# Reading a nanobody interface on a plasmid stabilization protein, one design at a time

Target, plasmid stabilization protein from Moraxella (possibly one domain of it): MNNITYTVVYEPRVLDALTEISFYYAEKGGQELADKMFDNIVMQLDKLEFMPFGCQKTDFCEDIRRMVIKTPPYLAYYTVVETQVRILELIHASKDQDLIRQKYENF
Starting binder, a nanobody: QVQLQESGGGLVQAGGSLRLSCAASGSTSGIVGMGWYRQAPGKQREFVAISIGKYIFYAGSVKGRFTISRDNAKNTVYLQMNSLEPEDTAVYYCNVRKRSGDYWGQGTQVTVSA

Backbone model:
């Protein structure tokens, strides 16, 4: 059994995305909905502290993995360096992912 | 319009501590995030720590040494900086996030001598 604990850190643009997600759900269904959706995202990302290698690698970069968050429907892209999990991007599942590919094809 | 007043910067020896504070006033309803960024001379502004909703986020380089806290009744965010290193030398900026946009303070200088 692996007992290594990883530190999850967030790129600043992911913090921006989290902020916008909070605003979106607060407008859509009030603060309780925003809190719930925010909690769901962070709880999924926190799992990476213990199991960072469970998510599939992307087809454009061996060092980048993608987590599918179903509720709310988001994709989180991350990399693992030593004992750090770095959350690189957080985008709505309906968005065109070519920009992520272009940004990271030479990562 | 949000006005930000930062305080607590200064000169400290390596291994020392400082506590920064930032009070928001004006149109403070709807603040969802309060935090800190920093910029060293010749470098890009970088994230340090932020409180968004119920959650706290740290840059990897400061996690375990810095502690952010927030007093929502006073619309004030604090940054307790322990075990300071010369690499922490920078102008520290308060950041407030609300739907109308991001707000930034004027910055407070932190200088850590070897």
């Amino acid at each position: 059994m692996n007992n290594i604990t990883y530190t999850v850190v967030y790129e600043p643009r992911v913090l921006d995305a989290l902020t916008e997600i909070s605003f979106y759900y607060a407008e859509k269904g009030g603060q309780e909905l925003a809190d719930k959706m925010f909690d769901n995202i962070v709880m999924q990302l926190d799992k990476l502290e213990f199991m960072p290698f469970g998510c599939q690698k992307t087809d454009f970069c061996e060092d980048i993995r993608r987590m599918v968050i179903k509720t709310p429907p988001y994709l989180a892209y991350y990399t693992v360096v030593e004992t750090q999990v770095r959350i690189l991007e957080l985008i709505h599942a309906s968005k065109d992912q070519d920009l992520i590919r272009q940004k990271y094809e030479n990562f | 319009q949000v006005q930000l007043q930062e305080s607590g910067g200064g000169l400290v020896q390596a291994g020392g501590s400082l506590r920064l504070s930032c009070a928001a006033s004006g149109s403070t309803s709807g603040i969802v995030g309060m935090g800190w960024y920093r910029q060293a001379p010749g470098k890009q502004r970088e994230f340090v720590a932020i409180s968004i909703g119920k959650y706290i986020f740290y840059a990897g380089s400061v996690k375990g040494r810095f502690t952010i806290s927030r007093d929502n009744a006073k619309n004030t965010v604090y940054l307790q900086m322990n075990s300071l290193e010369p690499e922490d030398t920078a102008v520290y900026y308060c950041n407030v996030r609300k739907r109308s946009g991001d707000y930034w303070g004027q910055g407070t200088q932190v200088t850590v001598s070897a």

Residue numbers simply count along each chain as shown, not by an antibody scheme. No measured affinities support the verdicts below: structures and outcomes alike are computed.

The site on the target is mostly helical. One helical stretch offers Pro12, Leu15, Asp16, Leu18, Thr19, Ser22 and Phe23; another offers Asp35, Phe38, Asp39 and Val42. Strand residues Thr7 to Tyr10 line an edge. The surface is therefore greasy, with acidic residues set around it.

In the starting model, the binder's Phe57 sits among target Tyr10, Leu15, Leu18 and Phe38. Its Tyr55 covers Phe38, Asp39 and Val42, and its Arg97 reaches Asp16 and Thr19. Phe47 and Lys63, from the binder's framework, touch Leu15 and Thr7. Each design below changes the parent, meaning the best design at that point.

1. Does Tyr55→Phe + Arg97→Tyr help or hurt binding to the target? It hurts, and the predicted loss is large. In the parent, the binder's Tyr55 packs against target Phe38, Asp39 and Val42 and hydrogen-bonds to Asp39, while Arg97 forms a salt bridge with Asp16. Both swaps remove polar groups that serve those contacts, which may explain the loss, but the new model is too uncertain to show what replaces them. The parent stays.

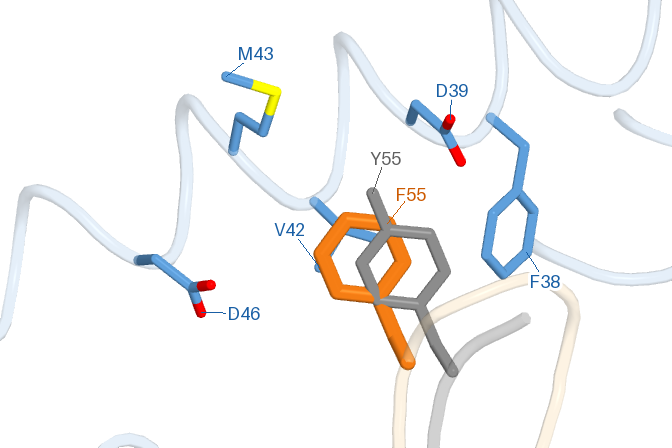
The binder's Tyr55→Phe swap near target Phe38, Asp39 and Val42, with the old side chain gray, the new one orange and the target's residues blue. In every panel, a dashed line is a polar contact in that particular model; the discussion ignores those that don't recur across predictions.

2. Does Gly53→Ala compromise binding relative to the parent? No, it is a predicted improvement, and it becomes the new parent. The binder's Gly53 has no steady contact with the target; Ala53 packs against target Phe38. A small nonpolar side chain beside an aromatic ring is a plausible reason for the gain.

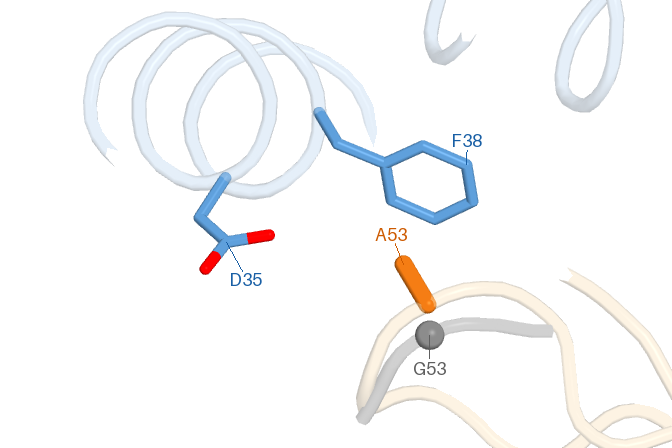
The binder's Gly53→Ala swap, drawn with target Asp35 and Phe38.

3. How does the Ile52→Pro + Tyr55→Arg + Tyr58→Pro design bind compared with the parent? Much more weakly, by prediction. The parent's Ile52 packs on target Leu15 and Phe38, Tyr55 holds Phe38, Asp39 and Val42, and Tyr58 only grazes Val9. The model gives no reliable placement for the new side chains. Two prolines in one loop could disturb its shape, but the three swaps cannot be separated. The parent stays.

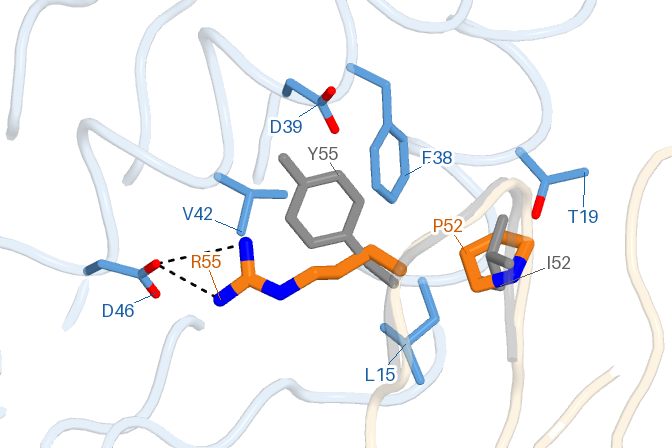
The binder's Tyr55→Arg and Ile52→Pro swaps, with target Leu15, Phe38, Asp39 and Asp46 among the residues drawn.

4. Does Lys54→Arg + Arg99→Pro turn this into a better or a worse binder? A better one, according to the prediction, and both swaps carry forward. The binder's Lys54 has a salt bridge with target Asp35; Arg54 pairs with both Asp35 and Asp39. Pro99 gives up Arg99's salt bridge with Glu27 but still packs on Phe23. The extra acidic partner for Arg54 may outweigh the lost one, though neither swap is tested alone.

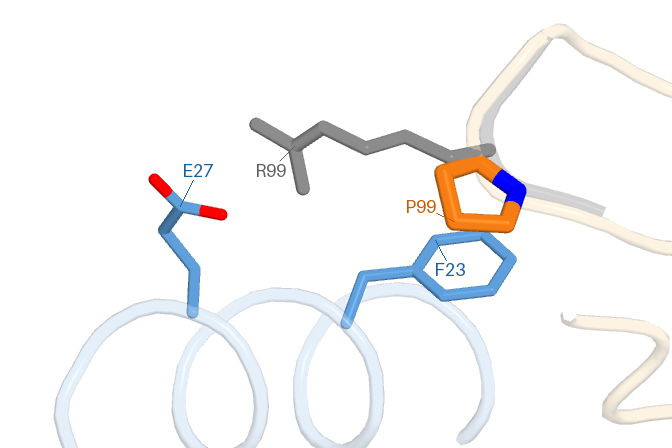
The binder's Arg99→Pro swap beside target Phe23 and Glu27.

5. In what direction, if any, would Ile52→Thr + Pro99→Asn move binding? Sharply downward, the prediction says, so the parent stays. The binder's Ile52 packs on target Leu15 and Phe38, and Pro99 on Phe23. Both replacements are more polar, which probably suits these greasy neighbors poorly. With no dependable pose for the design, the blame cannot be divided.

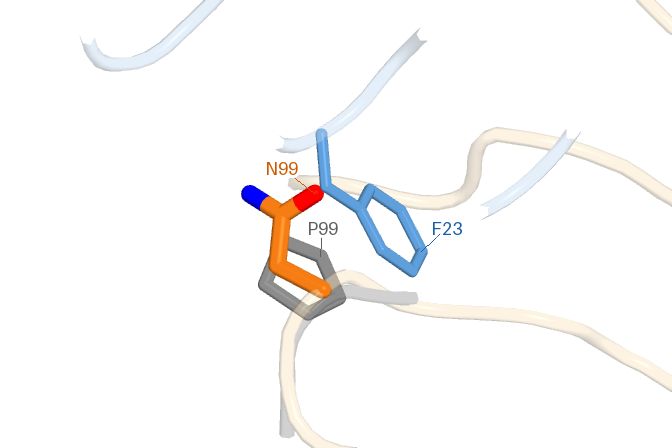
The binder's Pro99→Asn swap laid onto the earlier design's pose, near target Phe23.

6. After Val32→Leu, how well does this binder bind? Probably about as well as before, so the parent is kept. The binder's Val32 packs on target Phe23; the larger Leu32 also reaches Thr19 and Ser22. Meanwhile Ala53 loses its packing on Phe38. The gain and the loss may roughly cancel.

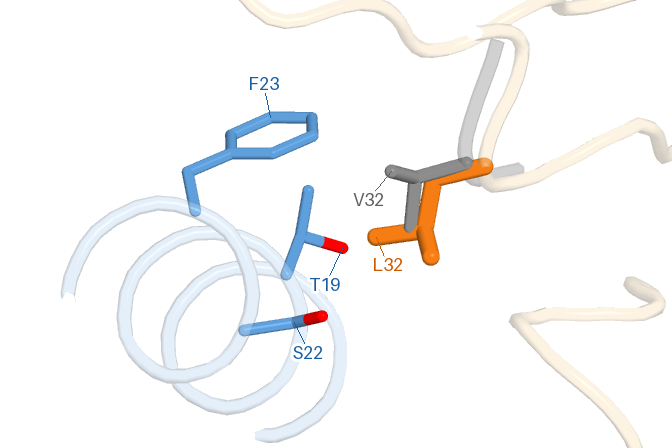
The binder's Val32→Leu swap, with target Thr19, Ser22 and Phe23.

7. Does Phe57→Asp + Arg97→Met + Pro99→Asn help or hurt? It hurts badly in the prediction, and the parent stays. The binder's Phe57 sits among target Tyr10, Leu15, Leu18 and Phe38, where a charged Asp is likely a poor match. Met97 also cannot supply Arg97's charge to Asp16, and Asn99 replaces a residue that packs on Phe23. The new pose is unreliable, so the shares of the damage are unknown.

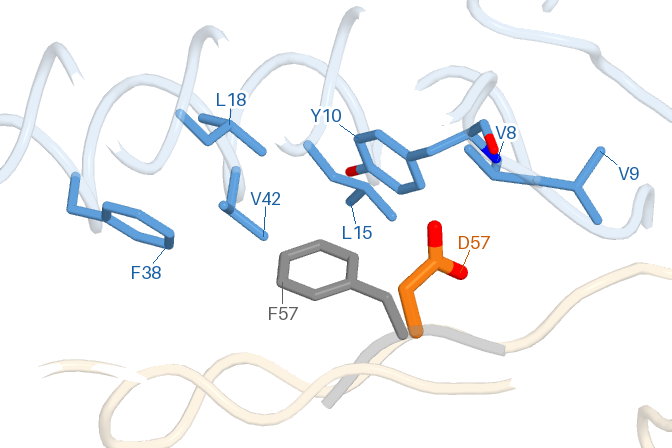
The binder's Phe57→Asp swap laid onto the earlier design's pose, among target Tyr10, Leu15, Leu18 and Phe38.

8. Does Ile50→Val + Tyr55→Val compromise binding relative to the parent? Yes, and by a wide margin in the prediction; the parent stays. The binder's Val55 keeps contact with target Phe38 but loses Asp39, Val42 and the hydrogen bond to Asp39. Valine is smaller than tyrosine and has no hydroxyl, a likely part of the problem. Residue 50 touches Leu15 only lightly either way, while Arg97 loses its hydrogen bond to Leu15's backbone.

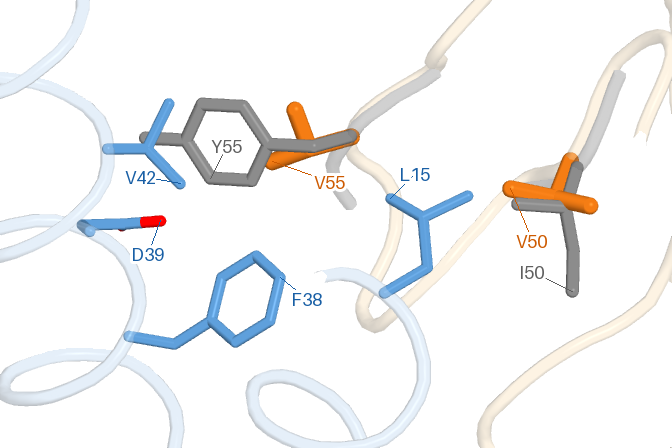
The binder's Tyr55→Val and Ile50→Val swaps, with target Leu15, Phe38, Asp39 and Val42.

9. How does the Val32→Leu + Lys98→Ile design bind compared with the parent? Just about equally well, by prediction, and the parent is kept. The binder's Leu32 again adds target Thr19 and Ser22 to its contact with Phe23. Residue 98 merely brushes Phe23 before and after. With so little contact there, exchanging a charged side chain for a greasy one may simply matter little.

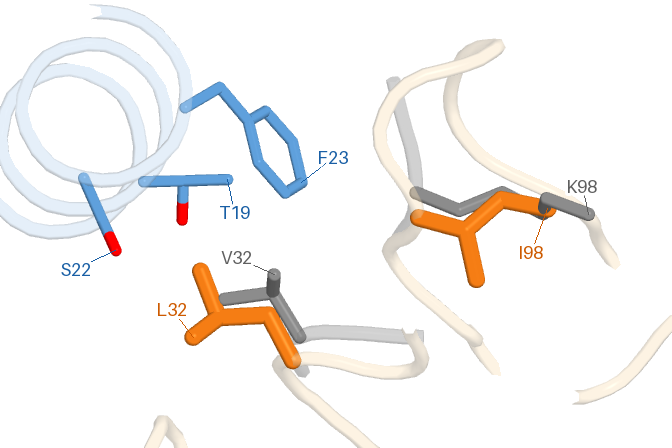
The binder's Val32→Leu and Lys98→Ile swaps near target Thr19, Ser22 and Phe23.

10. Does Phe57→Tyr make a better or a worse binder? A worse one, the prediction says, and the parent stays. The binder's Tyr57 still packs on target Tyr10 and Leu15 but loses Leu18 and Phe38. This is a single swap, so the drop belongs to it. The added hydroxyl is probably unwelcome in such a nonpolar pocket.

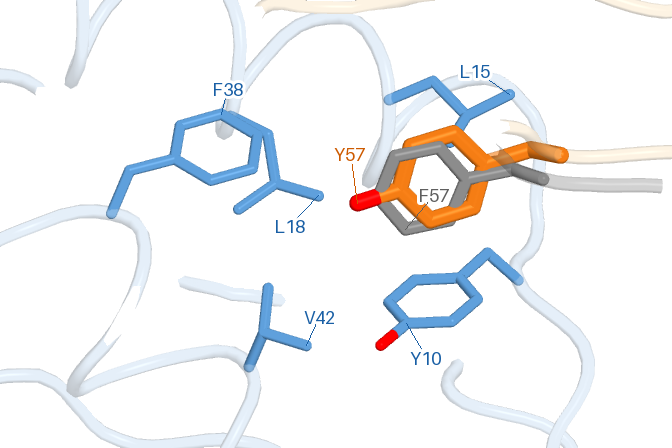
The binder's Phe57→Tyr swap, with target Tyr10, Leu15, Leu18 and Phe38 among the residues drawn.

11. In what direction, if any, would Val32→Leu + Ala53→Tyr + Ile56→Glu move binding? Upward, by prediction, and all three swaps enter the new parent. The binder's Tyr53 packs on target Asp35, Phe38 and Asp39 and hydrogen-bonds to Asp39, where Ala53 had only Phe38. Leu32 packs on Thr19 and Phe23, and residue 56 has no steady contact in either version. The broader reach of Tyr53 is a likely contributor, but the trio is not separated here.

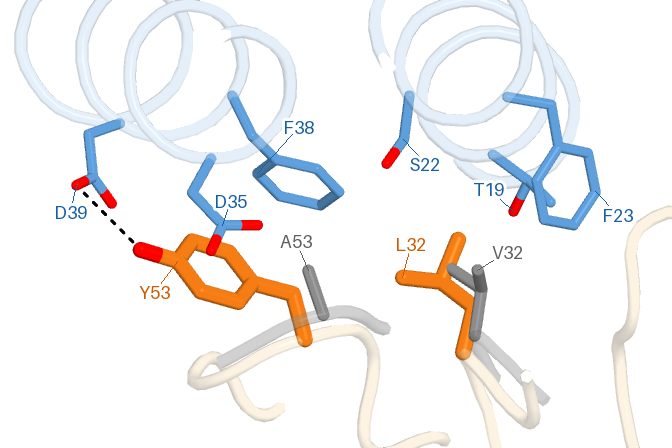
The binder's Ala53→Tyr and Val32→Leu swaps, with target Thr19, Phe23, Asp35, Phe38 and Asp39 among the residues drawn.

12. After Tyr53→Gly + Arg97→Asn, how well does this binder bind? Probably less well than before, so the parent stays. The binder's Gly53 loses every steady contact that Tyr53 made, and Asn97 only skims target Thr19 and Phe23. Asn has no positive charge to pair with Asp16, which may add to the loss. Ile52 also drops its packing on Leu15.

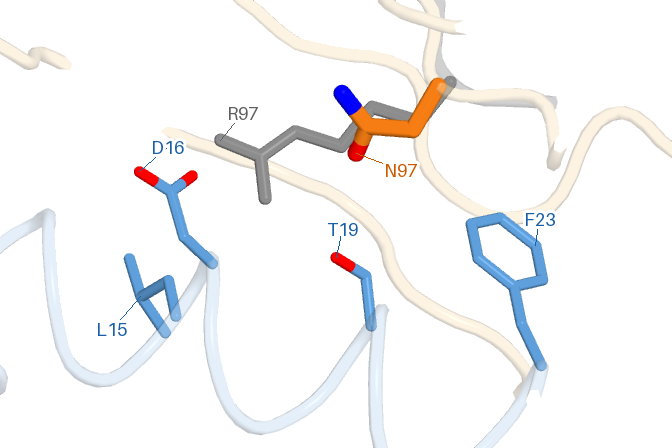
The binder's Arg97→Asn swap near target Leu15, Asp16, Thr19 and Phe23.

13. Does Arg54→Thr help or hurt? It hurts, by prediction, and the parent is kept. The binder's Arg54 forms a salt bridge with target Asp39; the short, uncharged Thr54 has no steady contact. Tyr53 shifts too, exchanging its Asp39 contacts for hydrogen bonds to Ser22 and Gln31. Losing a positive charge opposite an acidic residue is the simplest explanation.

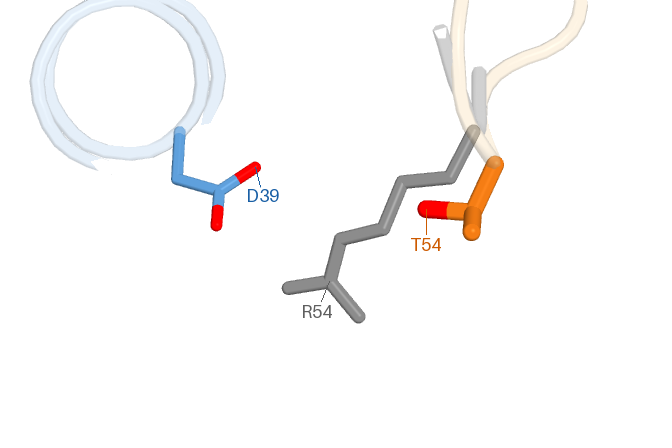
The binder's Arg54→Thr swap opposite target Asp39.

14. Does Tyr53→Val + Tyr55→Arg + Phe57→Tyr compromise binding relative to the parent? Yes, severely in the prediction, and the parent stays. The binder's Val53 and Arg55 both lose contact with target Asp39, and Tyr57 loses Leu18. Arg55 gains a salt bridge with Asp46, but that evidently does not make up for the combined losses. How much each swap costs stays open.

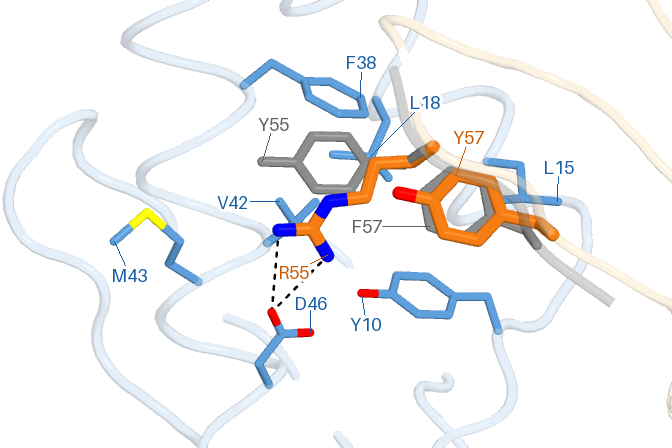
The binder's Phe57→Tyr and Tyr55→Arg swaps, with target Tyr10, Leu18, Phe38 and Asp46 among the residues drawn.

15. How does the Tyr53→Met design bind compared with the parent? More weakly, by prediction, and the parent stays. The binder's Met53 still packs on target Asp35 and Phe38 but loses both the packing and the hydrogen bond at Asp39. Met lacks tyrosine's hydroxyl, a plausible reason for the drop. Arg97 also stops packing on Thr19.

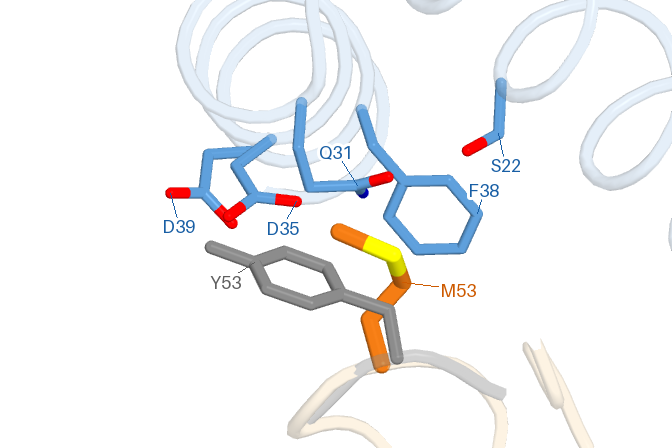
The binder's Tyr53→Met swap, with target Asp35, Phe38 and Asp39 among the residues drawn.

16. Does Arg97→Asp make a better or a worse binder? A worse one, the prediction says, so the parent is kept. The binder's Arg97 pairs with target Asp16 and hydrogen-bonds to Thr19 and to Leu15's backbone. Asp97 keeps only faint contact with Thr19 and Phe23. Placing a negative charge near Asp16 probably invites repulsion. Ile52 gains packing on Thr19, without rescuing the design.

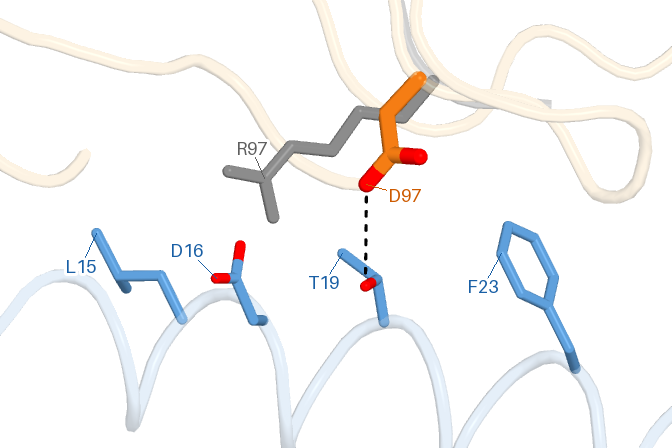
The binder's Arg97→Asp swap near target Leu15, Asp16, Thr19 and Phe23.

17. In what direction, if any, would Leu32→Ile + Ile50→Leu + Arg54→Phe move binding? Downward, by prediction, and the parent stays. The binder's Ile32 keeps target Thr19 and Phe23, and Leu50 packs more fully on Leu15. Phe54, however, loses the salt bridge with Asp39, and Tyr53 turns to Ser22 and Gln31, as it does with Thr54. The missing charge is a likely factor, though the three swaps arrive together.

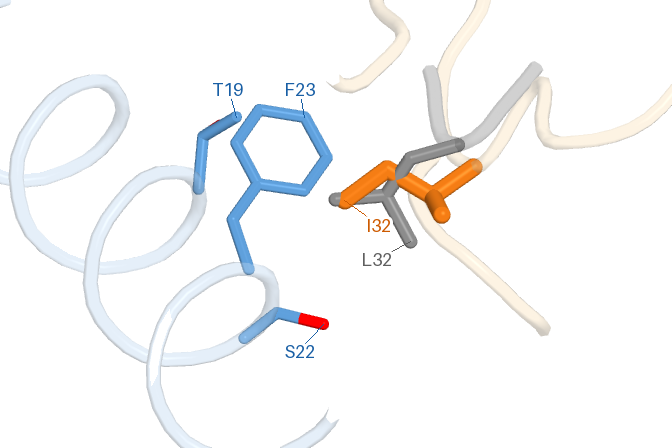
The binder's Leu32→Ile swap, with target Thr19, Ser22 and Phe23.

The best design overall is the one from paragraph 11, predicted to bind far better than the starting binder. It differs by Val32→Leu, Gly53→Tyr, Lys54→Arg, Ile56→Glu and Arg99→Pro.

Final binder: QVQLQESGGGLVQAGGSLRLSCAASGSTSGILGMGWYRQAPGKQREFVAISIYRYEFYAGSVKGRFTISRDNAKNTVYLQMNSLEPEDTAVYYCNVRKPSGDYWGQGTQVTVSA

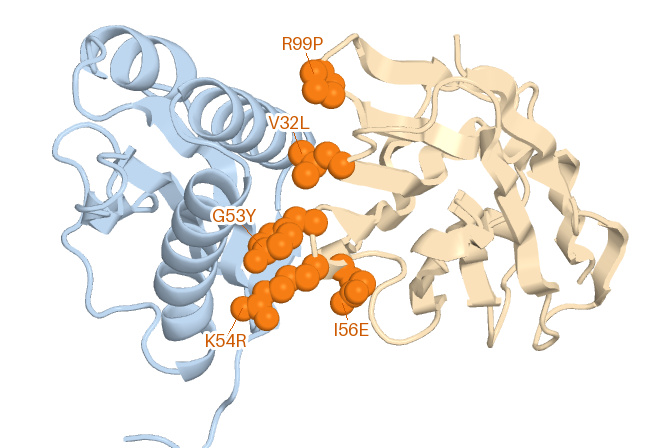
The whole final complex, with the target pale blue, the binder pale orange and the side chains that differ from the start shown as orange spheres.

What does this target want from a binder? The predictions favor a greasy core with well-placed polar contacts around it. At binder position 57, keep Phe among target Tyr10, Leu15, Leu18 and Phe38: Tyr alone lowers the prediction, and Asp appears only in a design that fares far worse. At 52, Ile suits Leu15 and Phe38; Pro and Thr both appear in heavy losses, but never alone.

Next comes the acidic patch. Position 53 rewards side chains that reach Phe38, and Tyr, which also engages Asp39, is favored over Met in a direct comparison. Position 54 favors a positive charge facing Asp35 and Asp39; Arg looks promising, though its gain over Lys came alongside another swap. Tyr55 is best kept, since every design that replaces it falls far behind, always with other changes present. Arg97 should stay to meet Asp16, and a negative charge there is best avoided.

Around Phe23, the predictions tolerate either Val or Leu at position 32, and Pro at 99 looks serviceable, while Asn there appears only in poor combinations. The value of Glu56 is unresolved, because it makes no steady contact and was never tried alone. Phe47 and Lys63 also touch the target but were never changed, so their importance remains untested.